A glycine in a target loop sits at the center of this site, where the nanobody's CDR2 meets it backbone to backbone. The target is a SUI1 domain-containing protein from Amniota, and what follows is a ranked series of nanobody variants against it. Nothing here rests on a binding measurement: the structures and the effects of the edits are all predictions.

Target sequence: MSAIQNLHSFDPFADASKGDELLPGGAEDYIHIRIQQRNGRKTLTTVQGIADDYDKKKLVKAFKKKFACNGTVIEHPEYGEVIQLQGDQRKNICQFLIEIGLAKDDQLKVHGF

Starting nanobody: EVQLVESGGGLVQPGGSLRLSCAASGFTSPFFTTYWVRQAPGKGLEWVATIGTAPSTIYYVDSVKGRFTISRDNAKKSLYLQMNSLRAEDTAVYYCARKDFDLDGDSTELVVRDYRGQGTLVTVSS

Structure prediction before any mutation:
Amino acid sequence: MSAIQNLHSFDPFADASKGDELLPGGAEDYIHIRIQQRNGRKTLTTVQGIADDYDKKKLVKAFKKKFACNGTVIEHPEYGEVIQLQGDQRKNICQFLIEIGLAKDDQLKVHGF
Amino acid sequence: EVQLVESGGGLVQPGGSLRLSCAASGFTSPFFTTYWVRQAPGKGLEWVATIGTAPSTIYYVDSVKGRFTISRDNAKKSLYLQMNSLRAEDTAVYYCARKDFDLDGDSTELVVRDYRGQGTLVTVSS
Repeated sequence: MSAIQNLHSFDPFADASKGDELLPGGAEDYIHIRIQQRNGRKTLTTVQGIADDYDKKKLVKAFKKKFACNGTVIEHPEYGEVIQLQGDQRKNICQFLIEIGLAKDDQLKVHGF
Repeated sequence: EVQLVESGGGLVQPGGSLRLSCAASGFTSPFFTTYWVRQAPGKGLEWVATIGTAPSTIYYVDSVKGRFTISRDNAKKSLYLQMNSLRAEDTAVYYCARKDFDLDGDSTELVVRDYRGQGTLVTVSS
């Protein structure tokens, strides 16, 4: 299985983005990815809705190294643990979450600002 | 030591069904994707279906959509492929495969480890 280029050449994630079966679950089980601009014009990206089962501190460490950015996990009274990254990381986060199998394309809600 | 062991292959007539199983042992990463690939006689490997770290992240190759169902039982550490409406072209050795993502904090890169079982033969023949 090792050097399987066919996963690369027939991108199974692109096909599966069509969602050919109904997903169980409550309304809007989305991972929300938002951008916000702070004073001083620094951009932040937040990631909300990753299930509590997953170690978000480990995810942030991986994001920081792979995206060359700062990041942290913050606790929100309503949303629980939210990942916060420096910069506009919307595309990078989506690609990474899909790559490691934490989300499908249709489970990600990317918000503009 | 890690191990993937497939079972459930056999001889079946066209239109029939089989359920493949894959028992995983020794794996510790909570971030992983598991999948089935197959190799028809004289052909290369073809990806069939994937289920990711989150159980709802399921993908199929077009040729098996609606006929095959991939699933996972975390308690039994097992991966399954329910194959219905089998066709002669589904004849192949089916391999269980797994890609582990090591998000260890000391690594500067995302470490990916690939594993594959020994395969189980499915023959669809009239």

Numbering runs sequentially along each chain, with no antibody scheme. The glycine is target Gly101, and beside it CDR1 and CDR3 meet a helical surface that includes target Lys58, Leu59 and Ala62. Each mutant is compared with the parent sequence, meaning the best design up to that point.

T108P, in CDR3, is computed to be strongly unfavorable. Binder Thr108 only grazes target Lys65, yet the mutant has no reliable docked position. So slight a contact does not explain this, though proline may distort the loop.

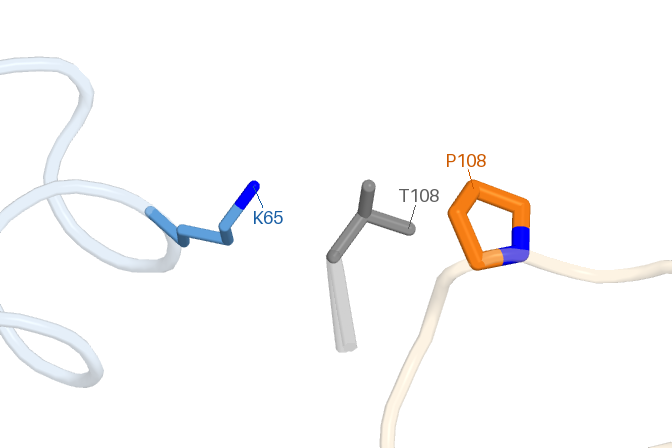
T108P near target Lys65, overlaid on the earlier pose, with the old side chain gray, the new one orange and target residues blue. Only one of the repeated predictions is pictured each time, with dashes for its possible hydrogen bonds; a bond that most other predictions lack is treated as absent in the text.

With L103Q, also in CDR3, predicted affinity falls sharply. Binder Leu103 lies against target Lys58, Leu59 and Ala62, whereas the glutamine mutant cannot be placed with confidence. A polar amide is probably a poor match for this largely hydrocarbon patch.

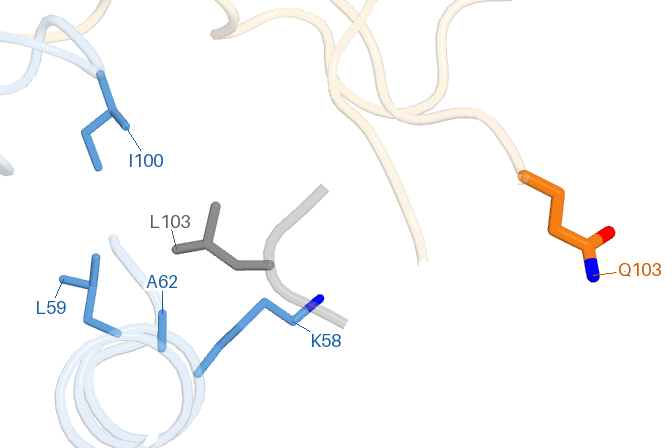
L103Q overlaid on the earlier pose, with target Lys58, Leu59, Ala62 and Ile100.

S56L in CDR2 lowers predicted affinity. Binder Ser56 hydrogen-bonds to target Gln107, which a leucine side chain cannot do, and that loss may be why the mutant's placement is uncertain.

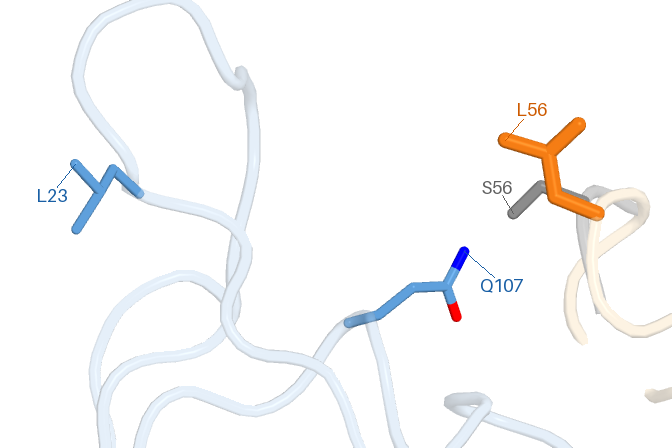
S56L with target Leu23 and Gln107.

Predicted affinity rises with T33I in CDR1. Binder Thr33 only brushes target Glu99, Ile100 and Gly101, while isoleucine packs against target Phe13, Ile100 and Gly101. It keeps threonine's branched shape but is larger and nonpolar, so it plausibly fills the space better. This mutant becomes the parent sequence.

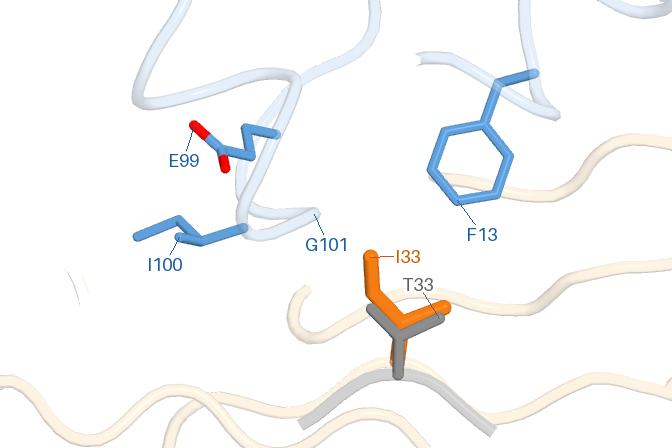
T33I with target Phe13, Glu99, Ile100 and Gly101.

The CDR2 edit I58P is computed to be highly unfavorable. The backbone of binder Ile58 hydrogen-bonds to target Lys104, and with proline no convincing complex emerges. Proline lacks an amide hydrogen and restricts the backbone, either of which could upset this strand.

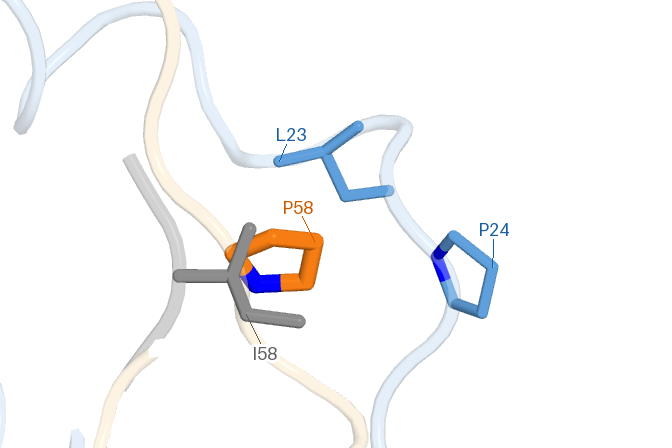
I58P overlaid on the earlier pose, with target Leu23 and Pro24.

L103Q, now on the Ile33 background, again sends predicted affinity far down. Leucine rests on target Lys58 and Ala62 here, and glutamine leaves the docking unresolved. The gain in CDR1 apparently cannot make up for this packing.

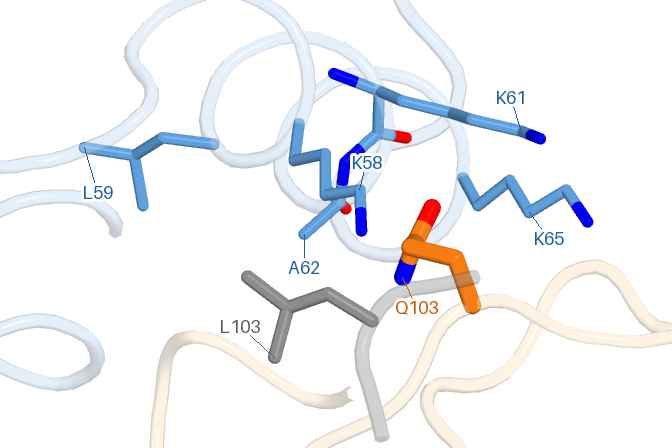
L103Q with target Lys58, Leu59, Lys61, Ala62 and Lys65.

For T57Q in CDR2, the computed effect is very unfavorable. Binder Thr57 hydrogen-bonds to the backbone of target Gly101 and sits against target Ala103 and Lys104. The mutant has no dependable pose, perhaps because glutamine is too long to lie so close to the target loop.

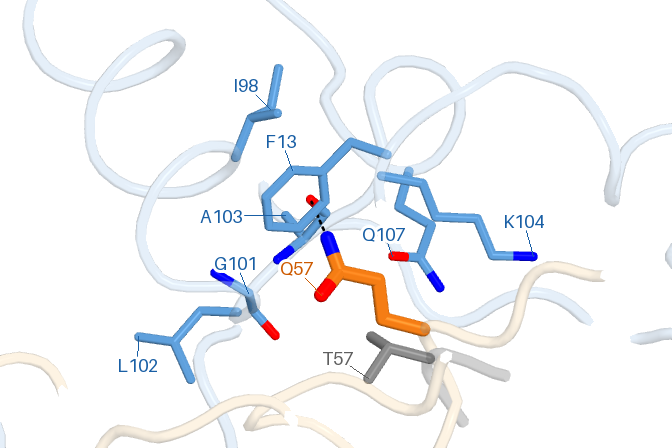
T57Q with target residues including Gly101, Ala103 and Lys104.

Combining I33T with K99L makes predicted affinity fall steeply. The first edit removes the isoleucine that packs against target Phe13, Ile100 and Gly101, while the second replaces a CDR3 lysine with no consistent target contact. No clear binding mode remains, and the loss cannot be divided between the two.

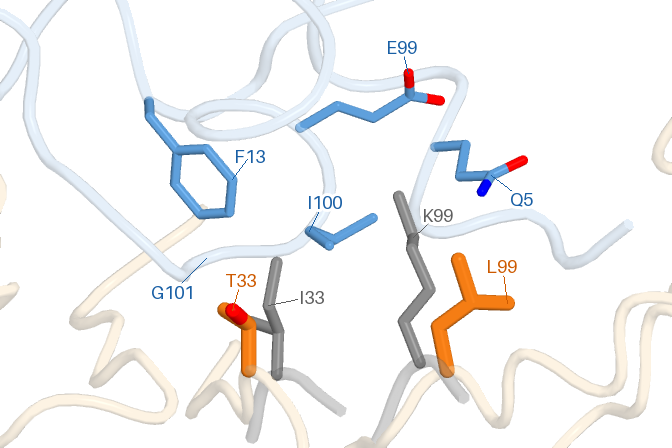
I33T and K99L overlaid on the earlier pose, with target Gln5, Phe13, Glu99, Ile100 and Gly101.

G52N in CDR2 brings a large drop in predicted affinity. Binder Gly52 just reaches target Gly101, and the asparagine mutant fails to dock convincingly. With the two backbones so close, there may be no room for this side chain.

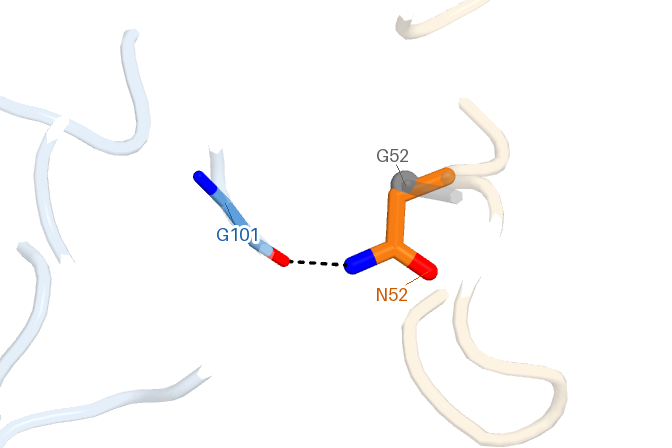
G52N beside target Gly101.

The CDR3 pair A97W and D106Y is computed to be unfavorable. Binder position 97 makes no lasting target contact as either residue, and position 106 only skims target Lys65 before and after. The contacts offer no explanation.

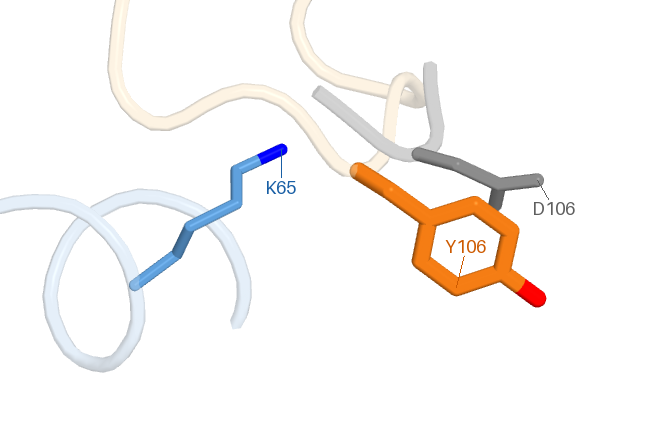
D106Y beside target Lys65.

G105S and S107E, together in CDR3, raise predicted affinity. Binder position 105 keeps its backbone hydrogen bond to target Lys65, and position 107 still has only marginal contact with that lysine. Serine might steady the loop, and glutamate might suit the nearby positive charge, but no new salt bridge appears and neither edit is tested alone. Both pass into the parent sequence.

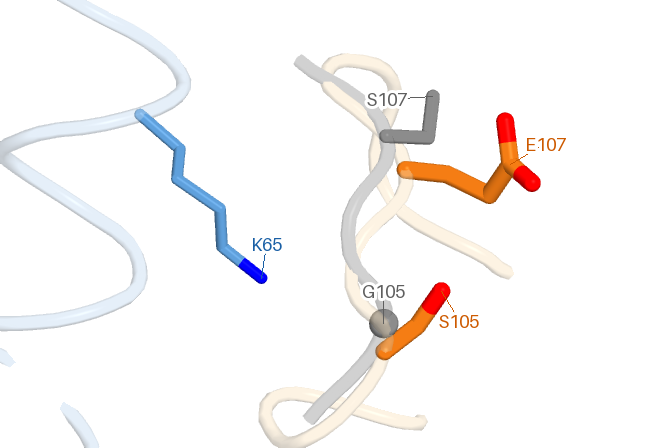
G105S and S107E beside target Lys65.

K99L with S105G is computed to be strongly unfavorable. Binder Lys99 has no regular partner on the target, Ser105 bonds to target Lys65 through its backbone, and the mutant has no trustworthy pose. Glycine makes that same bond in earlier designs, so suspicion falls on K99L, although no mutant isolates it.

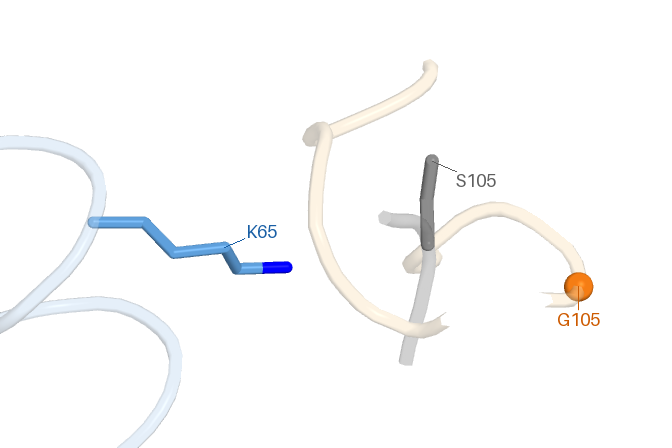
S105G overlaid on the earlier pose, with target Lys65.

Predicted affinity falls a long way when A54L in CDR2 is paired with D104W in CDR3. Binder Ala54 shares a backbone hydrogen bond with target Gly101 and touches target Leu102, while binder Asp104 forms a salt bridge with target Lys58. The mutant cannot be placed reliably, which could reflect the lost charge pair, the added bulk or both.

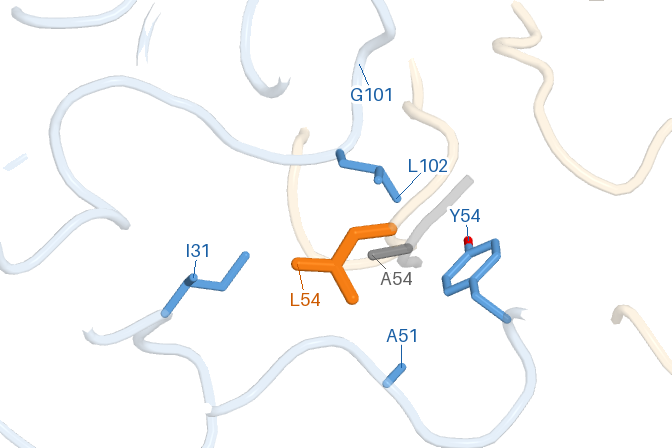
A54L with target Ile31, Ala51, Tyr54, Gly101 and Leu102.

T57V is computed to be favorable. Valine gives up threonine's hydrogen bond to the backbone of target Gly101 but keeps the packing against target Gly101, Ala103 and Lys104. Taken with T57Q, this suggests that a compact, branched shape matters more here than a polar group, which must shed water to be buried. Val57 joins the parent sequence.

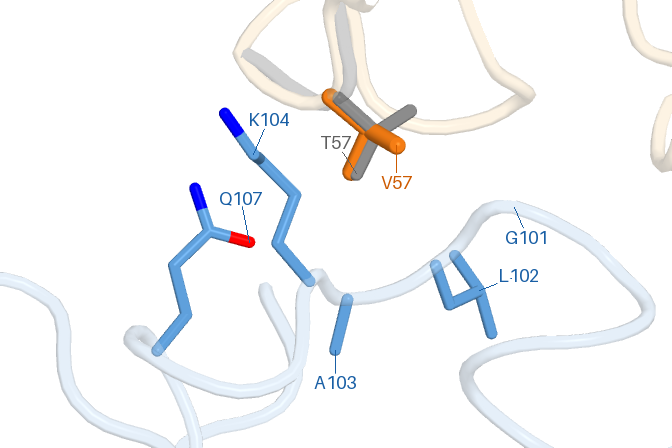
T57V with target Gly101, Leu102, Ala103, Lys104 and Gln107.

With T53N in CDR2, predicted affinity falls. Asparagine preserves the backbone hydrogen bonds to target Tyr54 and Gly101, but loses threonine's side-chain bond to the backbone of target Ile100 and its packing against Tyr54. Binder Phe31 also loses touch with target Leu102. A new backbone bond from binder Ala54 to target Tyr54 seems insufficient to compensate.

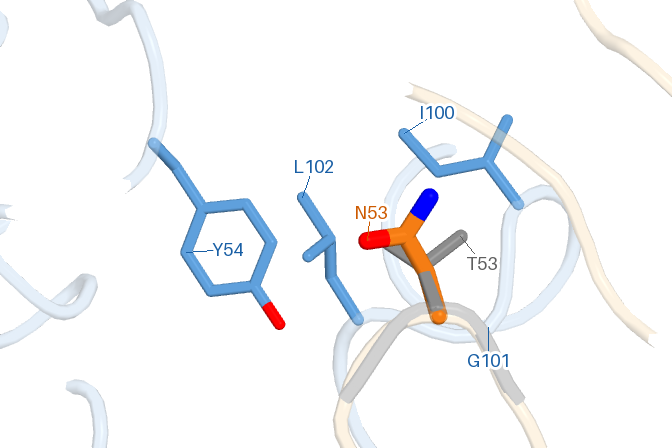
T53N with target Tyr54, Ile100, Gly101 and Leu102, the old binder overlaid on the new pose.

A mutant carrying A54L and L103Q is computed to be very unfavorable. Binder Leu54 keeps the backbone pairing with target Gly101 and adds contact with target Tyr54. Binder Gln103 trades target Leu59 for Lys61 and gains a backbone bond to Lys65. Other contacts form too, but binder Ser56 loses its bond to target Gln107, and binder Val57 and Asp104 stop packing against target Lys104 and Lys58, respectively. Given its earlier results, L103Q could account for the drop, leaving the effect of A54L unknown.

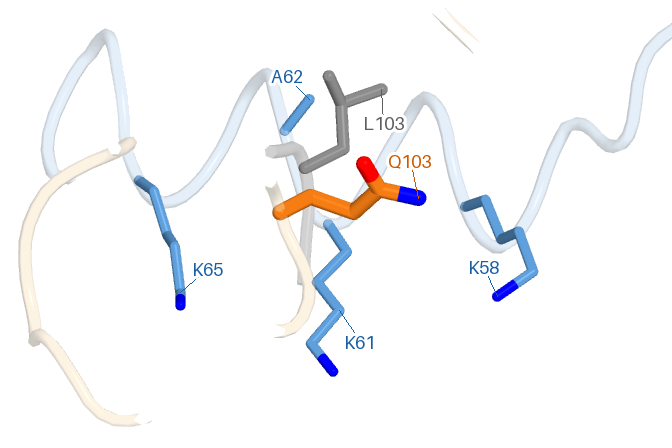
L103Q with target Lys58, Lys61, Ala62 and Lys65, the old binder overlaid on the new pose.

T53V cuts predicted affinity sharply. Valine retains the backbone bonds and the packing against target Tyr54 and Leu102, but has no hydroxyl for the backbone of target Ile100. The binder shifts, its Phe31 leaving target Leu102 and its Leu110 leaving target Glu99. Both replacements of Thr53 lose the Ile100 bond, so this hydroxyl probably matters in a way that the one at binder position 57 does not.

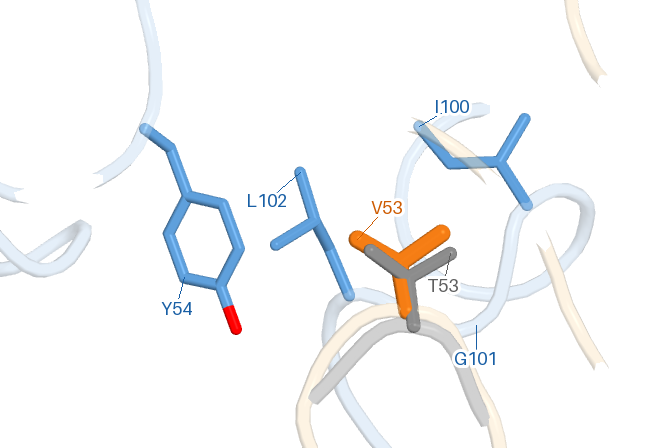
T53V with target Tyr54, Ile100, Gly101 and Leu102.

L103W is computed to be unfavorable. Tryptophan keeps leucine's partners, reaches target Lys61, Phe96 and Ile100, and adds hydrogen bonds with target Lys58 and Lys65. The pose moves, however: binder Asp104 gains a salt bridge to target Lys61 but stops packing against Lys58, and binder Leu110 parts from target Glu99. The larger ring appears to make its extra contacts at the expense of the surrounding fit.

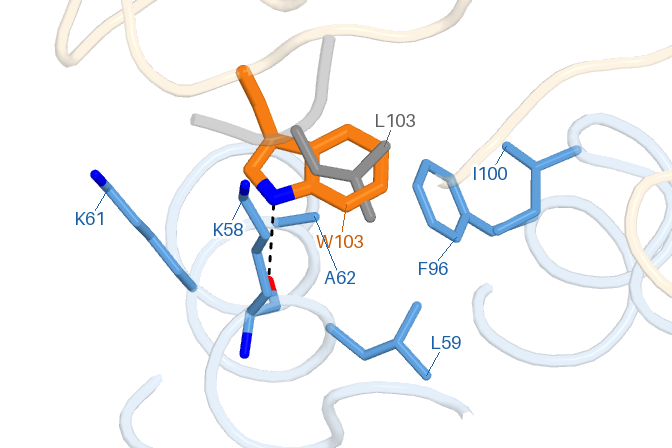
L103W with target Lys58, Leu59, Lys61, Ala62, Phe96 and Ile100.

The best design overall carries T33I, T57V, G105S and S107E. Its predicted affinity is far above that of the start, and its interface is modelled with confidence.

Final sequence: EVQLVESGGGLVQPGGSLRLSCAASGFTSPFFITYWVRQAPGKGLEWVATIGTAPSVIYYVDSVKGRFTISRDNAKKSLYLQMNSLRAEDTAVYYCARKDFDLDSDETELVVRDYRGQGTLVTVSS

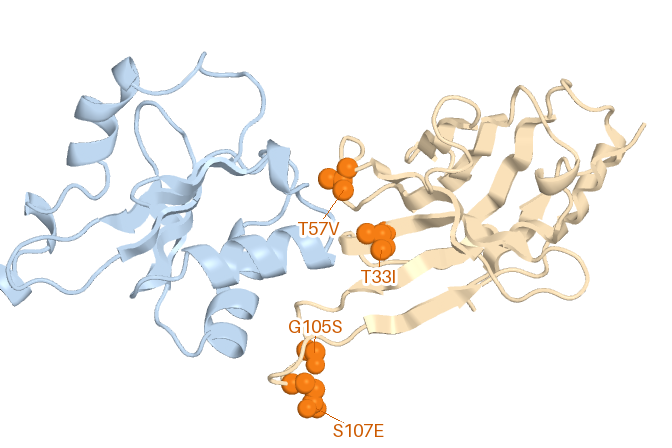
The whole final complex, with the target pale blue, the binder pale orange and side chains that differ from the start as orange spheres.

Against this target, the predictions favor a compact CDR2 that hydrogen-bonds to the loop around target Gly101 through the backbone at binder positions 53, 54 and 58. On the binder, they prefer glycine at 52, hydroxyls at Thr53 and Ser56, and a small, branched, nonpolar side chain at 57. In CDR1, Phe31 covers target Leu59 and Leu102, and isoleucine is preferred to threonine at 33, although it is not among the main contacts of the final model.

In CDR3, they favor a medium-sized aliphatic residue, Leu103, against the target helix, with binder Phe101 and Leu110 covering target Ile100 and Phe96. Binder Asp104 supplies a negative charge for target Lys58, and Ser105 and Glu107 are favored as a pair near target Lys65. The edits to avoid, as computed, are proline at binder positions 58 or 108, larger side chains like those tried at 52, 56 and 57, loss of the Thr53 hydroxyl, and a polar or oversized residue at 103.